The binder covers a stretch of bacterial arsenate reductase that runs from a loop near the start of the chain, across neighboring strands, to the beginning of a helix. This surface mixes nonpolar side chains with acidic and basic ones.

The target sequence is: MPPADLLVQIFGTKKSADTRKALRFFAERRVKTHFVDLAERAASLGELKRFTQKFGVEAILDRDSKRFADLGLRTALYGEEKWLSILADEPFMLKQPLVRLQNKLCVGVDEKLFKDWLA

The starting binder, a helical protein of 92 residues, is: EKETIFEKIEKLGKKYIKDKKKRDKFYGLLSELYFGDIDAEEGIKKILKVIPPNFPKDELKKILSELKALVIGAKILGDDEFIRFFLNILLN

Backbone model:
């Protein structure tokens, strides 16, 4: 059983099916959730940094997003720190959801992994 | 039922920190403190640089105390004395 004060942090939008799946997974299990709605605010550099330190920036950059295409970034050749800075200003270029429970991080929805986190 | 610590933080940021970049940095620094990603002294010093002079010190104190209660039960030995020290010196 998770501790009463255990809190999962989820970054995404309600339009994302995978974000909705993650929200539902933890709600059904009565895990307290902090939903950072990317339609309401960007994820800060500090919030993104642990994800890029663990997975690299490519894991959280959605090169298929409409925003990525709109900004004409297909040929951009940036380093990790530049991409991270851009993602802090462009939340709709993030892969969704970004999920964190304590020091455990996940990009996308992985319900088998989430079950292991709660075991 | 009860408001999470991050919901309280987001309300305070929206109310008192008008500059979007400073407000986002405020949120990120408190997240880093919650998760233990940043040294407590470093994190608090950085928070003090992004909040405006009119930010309510008592509310910041309450937030940092609540953060420590949630985290100390799990992880951070010794940092409670450190945060209490800085809250008493830097906010007074």
């Amino acid at each position: 059983m998770p501790p009463a004060d255990l809190l999962v942090q989820i970054f995404g939008t309600k339009k994302s099916a995978d974000t909705r799946k993650a929200l539902r997974f933890f709600a059904e299990r009565r895990v307290k959730t902090h939903f950072v709605d990317l339609a309401e605010r960007a994820a800060s550099l500090g919030e993104l940094k642990r994800f890029t330190q663990k997975f690299g920036v490519e894991a959280i950059l959605d090169r298929d997003s409409k925003r990525f295409a709109d900004l004409g970034l297909r040929t951009a050749l940036y380093g990790e720190e530049k991409w991270l800075s851009i993602l802090a200003d462009e939340p709709f270029m993030l892969k969704q959801p970004l999920v964190r429970l304590q020091n455990k991080l996940c990009v996308g929805v992985d319900e088998k992994l989430f079950k292991d986190w709660l075991a | 039922e009860k408001e999470t610590i991050f919901e309280k933080i987001e309300k305070l940021g929206k109310k008192y920190i008008k500059d979007k970049k400073k407000r986002d940095k405020f949120y990120g620094l408190l997240s880093e403190l919650y998760f233990g990603d940043i040294d407590a002294e470093e994190g608090i010093k950085k928070i003090l640089k992004v909040i405006p002079p009119n930010f309510p010190k008592d509310e910041l104190k309450k937030i940092l105390s609540e953060l420590k209660a949630l985290v100390i039960g799990a992880k951070i030995l010794g940092d409670d004395e450190f945060i209490r020290f800085f809250l008493n010196i830097l906010l007074n």

Its F6, in helix 1, rests on target L7 and H34, helix 2 lies across target R41, G46 and E47, and the following loop reaches target R50 and R100. Every structure and every change in binding here comes from computation, and none is measured. Each design is compared with the parent, the best design up to that point.

What happens with F to L at position 35? The substitution is predicted to be beneficial. The phenylalanine, in binder helix 2, lies against target Q9, R100 and Q102, whereas leucine keeps only R100, and binder E10 loses its hydrogen bond to target H34. Lost contacts do not explain a gain, though a smaller nonpolar side chain may fit more comfortably. This design becomes the parent.

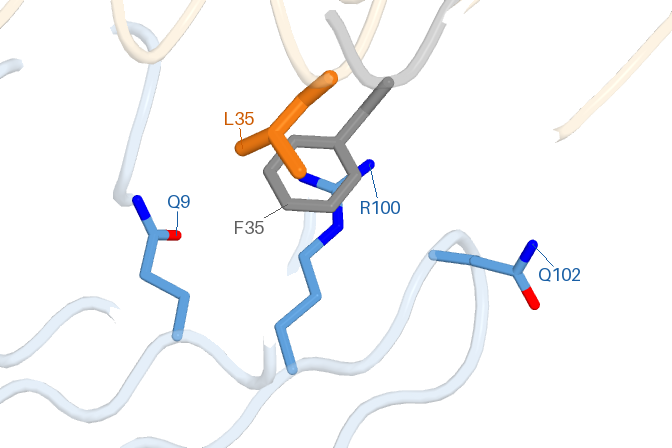
F to L at position 35, with the old side chain in gray, the new one in orange, and target Q9, R100 and Q102 in blue. Only one of the repeated predictions is pictured each time, with dashes for its possible hydrogen bonds; only those that persist from model to model count as bonds in the text.

What about K to Q at position 2, E to R at 32, Y to W at 34 and D to Y at 37? The set is computed to be strongly unfavorable, and no reliable complex emerges. In the parent, binder K2 grazes target K32, binder E32 hydrogen-bonds to target S44, Y34 leans on target L7, and D37 forms salt bridges with target R50 and R100. Removing acids beside those arginines is a plausible cause, but the effects are entangled.

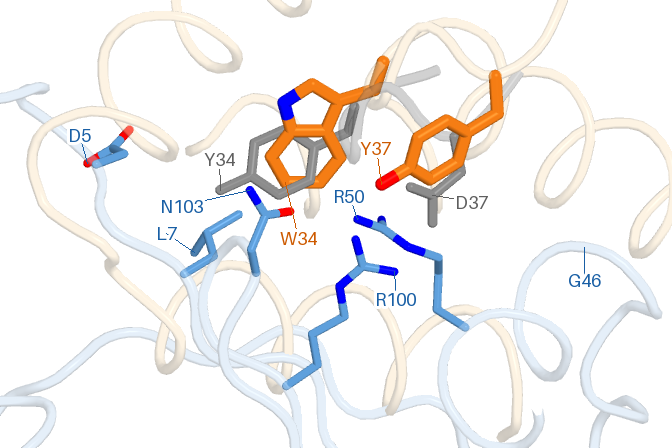
D to Y at 37 and Y to W at 34, laid onto the parent's pose, with target D5, L7, R50 and R100.

Suppose we take E to Q at position 10, S to R at 31, D to E at 37 and A to I at 74? Affinity is expected to fall sharply, with no dependable placement of the binder. Binder S31 hydrogen-bonds to target Q9 and E47, where arginine may be too bulky. Glutamate at 37 keeps the charge but lengthens its reach, while binder positions 10 and 74 have little or no target contact. No single substitution can be blamed.

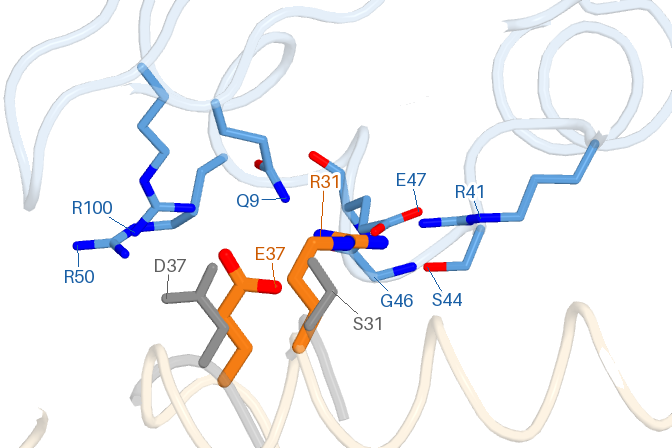
S to R at 31 and D to E at 37, laid onto the parent's pose, with target Q9, E47, R50 and R100.

And D to Y at position 37 alone? It is predicted to be highly deleterious, leaving the binding mode uncertain. Tyrosine cannot replace the salt bridges from this binder loop to target R50 and R100, which suggests that a compact acid matters here. This substitution could by itself account for the earlier set that contains it.

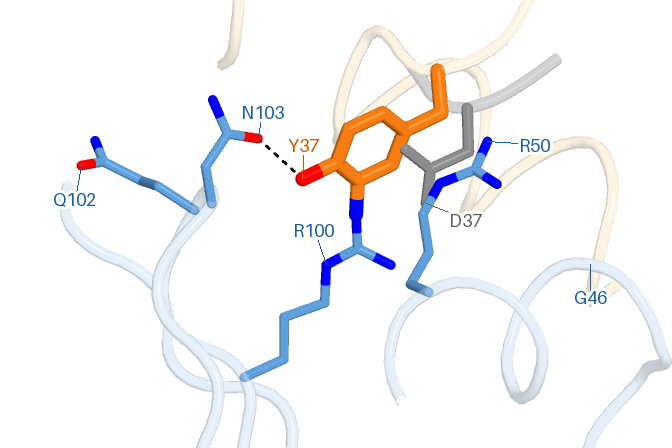
D to Y at position 37, with target R50 and R100.

How does the binder take E to I at position 1, I to V at 5, F to E at 6 and E to N at 10? Together they are computed to be very unfavorable. The binder shifts, and none of these positions holds a steady contact. Position 6 leaves target L7 and H34, binder T4 leaves target L7 and K32, and binder D24 gains a hydrogen bond to the backbone of target A42. A charge is probably a poor replacement for the ring at 6.

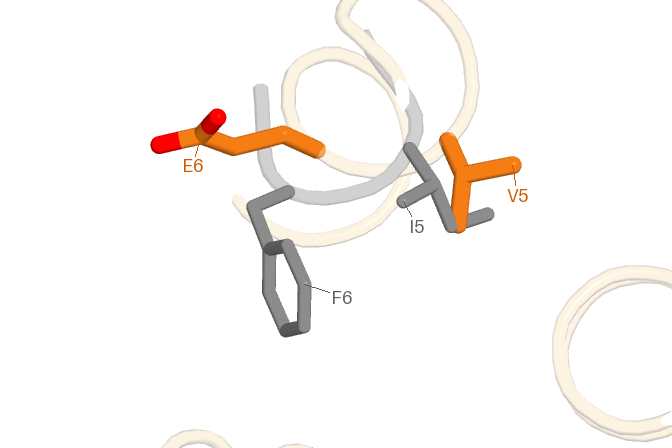
F to E at 6 and I to V at 5, with the old binder laid onto the new pose and no target residue near enough to draw.

What of F to V at position 6 on its own? It is expected to reduce affinity greatly, and the complex cannot be modelled with confidence. Valine is nonpolar but short, and probably cannot span target L7 and H34 as the ring does. Hydrophobicity alone seems insufficient.

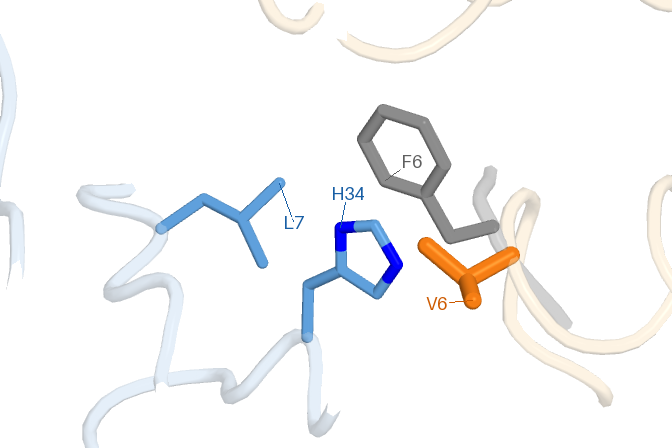
F to V at position 6, with target L7 and H34.

Where do F to L at position 6, K to Q at 20, Y to F at 27 and L to K at 70 lead? The prediction is strongly deleterious, without a trustworthy pose. Besides the ring at 6, these alter binder K20, which hydrogen-bonds to the backbone of target E40, Y27, which lies on target R41, and L70, which meets target D5. The damage could come from any of these sites.

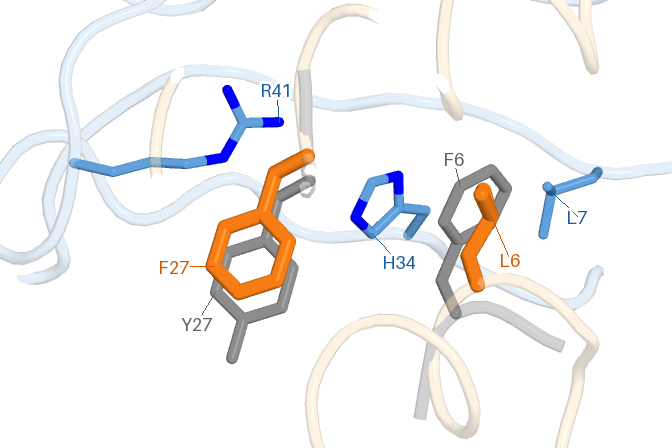
F to L at 6 and Y to F at 27, with target L7, H34 and R41.

How about F to M at position 6, Y to W at 27 and L to E at 35? This design is computed to be highly unfavorable, and its docking is unresolved. Glutamate might seem a natural partner for target R100, but it replaces leucine's nonpolar contact and adds an acid near binder D37. The ring at 6 also goes and the ring beside target R41 grows, so the cause stays open.

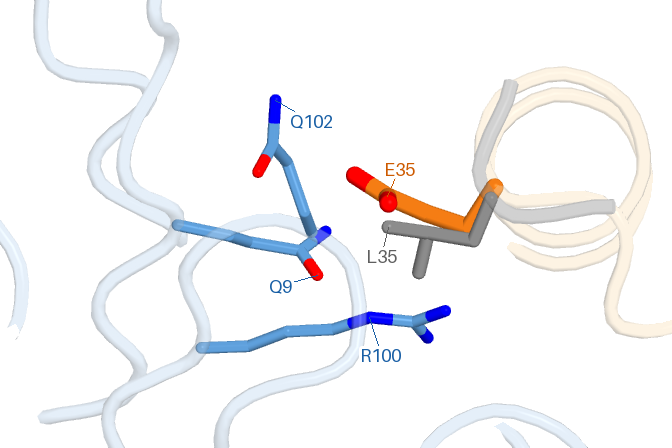
L to E at position 35, with target Q9, R100 and Q102.

What follows from K to V at position 25, G to S at 28 and E to F at 66? They are expected to enhance affinity. Binder position 25 stays off the target, and serine at 28, like glycine, only brushes target R41, S44 and E47. The new F66, in helix 4, settles against target D5, and binder Y34 gains a hydrogen bond to that residue's backbone. Trading an acid for a ring beside an aspartate may help, though nothing isolates it. All three pass into the new parent.

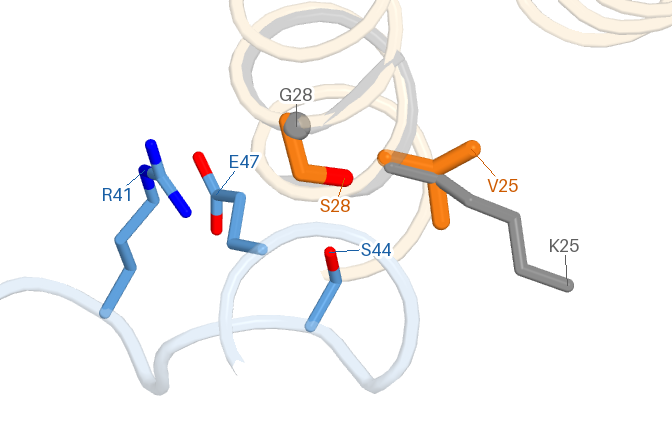
G to S at 28 and K to V at 25, with target R41, S44 and E47.

What do F to W at position 6, E to D at 10 and D to P at 24 bring? A large loss of affinity is expected, with no credible binding mode. Tryptophan may overfill the space at target L7 and H34, while binder position 10 has no steady contact to lose. Proline removes the aspartate lying against target R41 and could also distort binder helix 2.

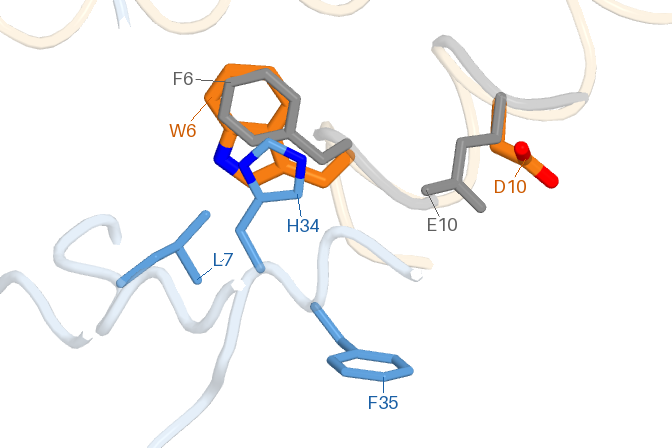
F to W at 6 and E to D at 10, laid onto the parent's pose, with target L7, H34 and F35.

And A to F at position 40, K to N at 49, L to I at 67 and G to A at 73? The combination is predicted to be beneficial and becomes the parent. These residues, in binder helices 3 and 4, make no steady target contact before or after. Yet the pose shifts: binder I5 now touches target D5 and hydrogen-bonds to it through its own backbone, and F66 reaches target P2. The effect is presumably indirect, perhaps through the way the binder's helices fit together.

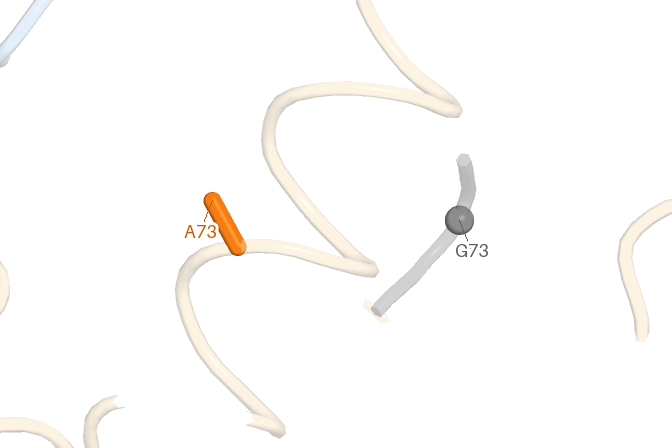
G to A at 73, with the old binder laid onto the new pose and no target residue close enough to show.

What comes of D to Y at position 24, Y to F at 27 and I to V at 83? The result is computed to be severely unfavorable, and the binder finds no convincing position. Both binder D24 and Y27 contact target R41, and the substitutions remove a complementary charge and a hydroxyl there. Binder I83, in helix 5, nestles against target L6, L101 and K104, where valine would fill less space. Either region could be responsible.

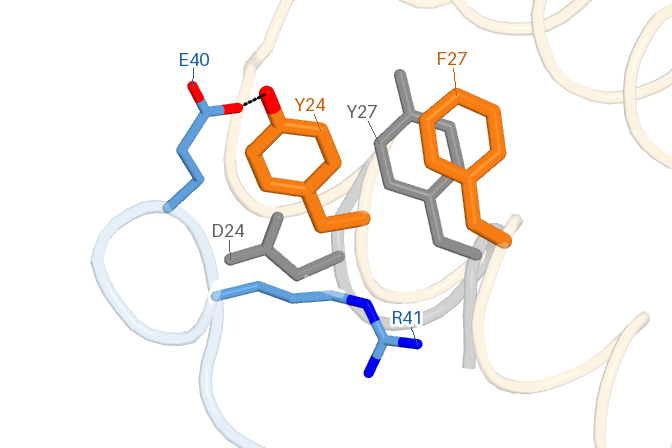
D to Y at 24 and Y to F at 27, with target E40 and R41.

How do D to Q at position 37, D to M at 80 and I to L at 83 fare? They are predicted to be very deleterious, yielding no reliable structure for the complex. Neutral side chains cannot keep the salt bridges from binder D37 to target R50 and R100, or from binder D80 to target K104. Lost charge pairing is a likely reason, although the altered branching at 83 may contribute.

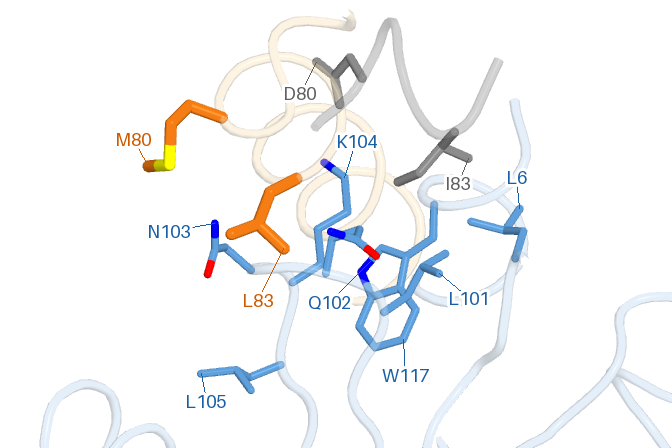
I to L at 83 and D to M at 80, laid onto the parent's pose, with target L6, L101 and K104.

What if we combine F to Y at position 6, Y to A at 34, D to Y at 80 and I to V at 83? The set is expected to reduce affinity substantially. Tyrosine at 6 keeps its contacts with target L7 and H34, but the binder moves. Position 34 loses its hydrogen bonds to the backbone of target D5 and L7, positions 80 and 83 disengage, and binder T4 and I5 lose contacts too. Keeping a ring at 6 is evidently not enough.

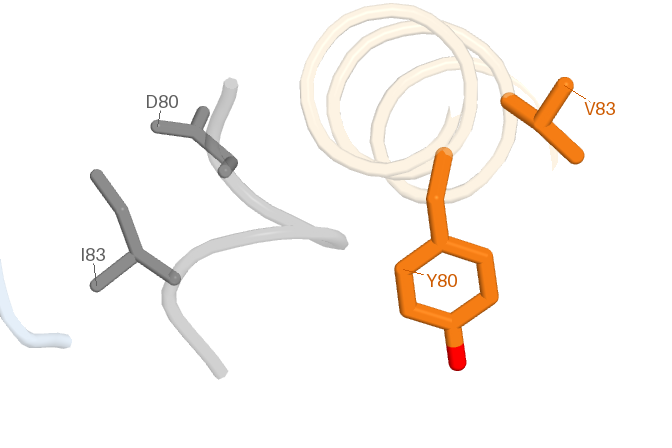
D to Y at 80 and I to V at 83, with the old binder laid onto the new pose and no target residue within drawing range.

What about K to E at position 20, S to D at 28, F to M at 66 and L to V at 70? These are computed to be strongly unfavorable, with the pose left in doubt. The new binder acids would sit near target E40 and E47, inviting repulsion. Methionine also replaces the ring against target P2 and D5, while binder L70 only skims D5 by now. Their separate shares are unknown.

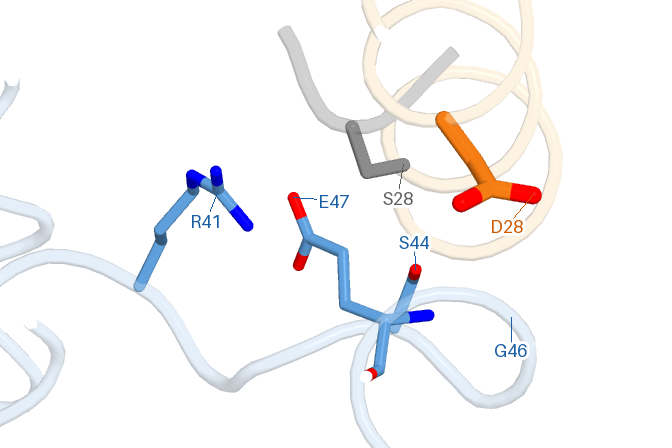
S to D at position 28, with target R41, S44, G46 and E47.

And L to W at position 35? It is predicted to be deleterious, though less drastically. Where leucine meets only target R100, tryptophan also reaches L7, Q9, L101 and Q102 and hydrogen-bonds to Q9, and binder I83 picks up target Q102. However, binder I5 loses its packing with target D5, Y34 its hydrogen bond to target L7, and F82 its contact with target L6. The bulky ring seems to win local contacts at its neighbors' expense, so the parent stands.

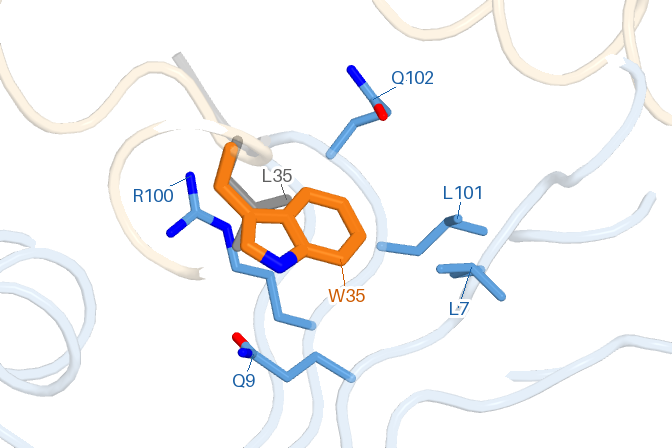
L to W at position 35, with target L7, Q9, R100, L101 and Q102.

The best design carries L35, then V25, S28 and F66, then F40, N49, I67 and A73. It is computed to be far more favorable than the start, with a confidently modelled interface.

Its sequence is: EKETIFEKIEKLGKKYIKDKKKRDVFYSLLSELYLGDIDFEEGIKKILNVIPPNFPKDELKKILSFIKALVIAAKILGDDEFIRFFLNILLN

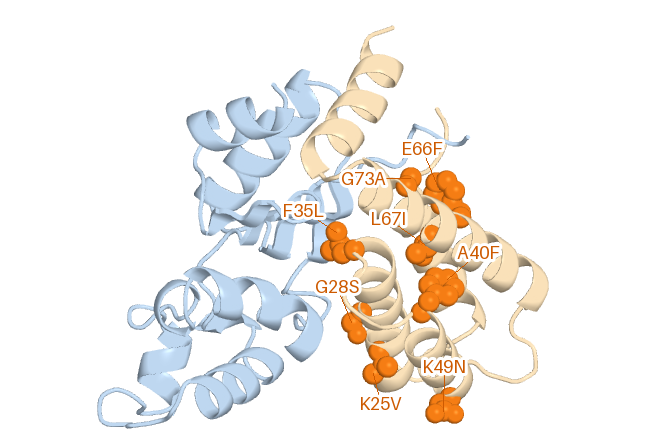
The whole final complex, with the target in pale blue, the binder in pale orange and side chains that differ from the start as orange spheres.

For this target, the predictions favor aspartate at binder position 37, facing target R50 and R100, and phenylalanine at 6, on target L7 and H34. At 35 they prefer leucine to the larger phenylalanine or tryptophan. These preferences have the support of single substitutions.

Less directly, they favor keeping binder Y34 and F66 against the target's opening loop, S31 and E32 as hydrogen-bonding partners, and D24 and Y27 beside target R41. In the final model, binder helix 5 pairs D80 with target K104 and sets nonpolar F82, I83, F86 and L87 around target L6. The predictions argue against removing the acids that face basic target residues, shrinking the ring at 6, adding bulk at 35 merely to gain contacts and, more tentatively, placing acids near target E40 and E47.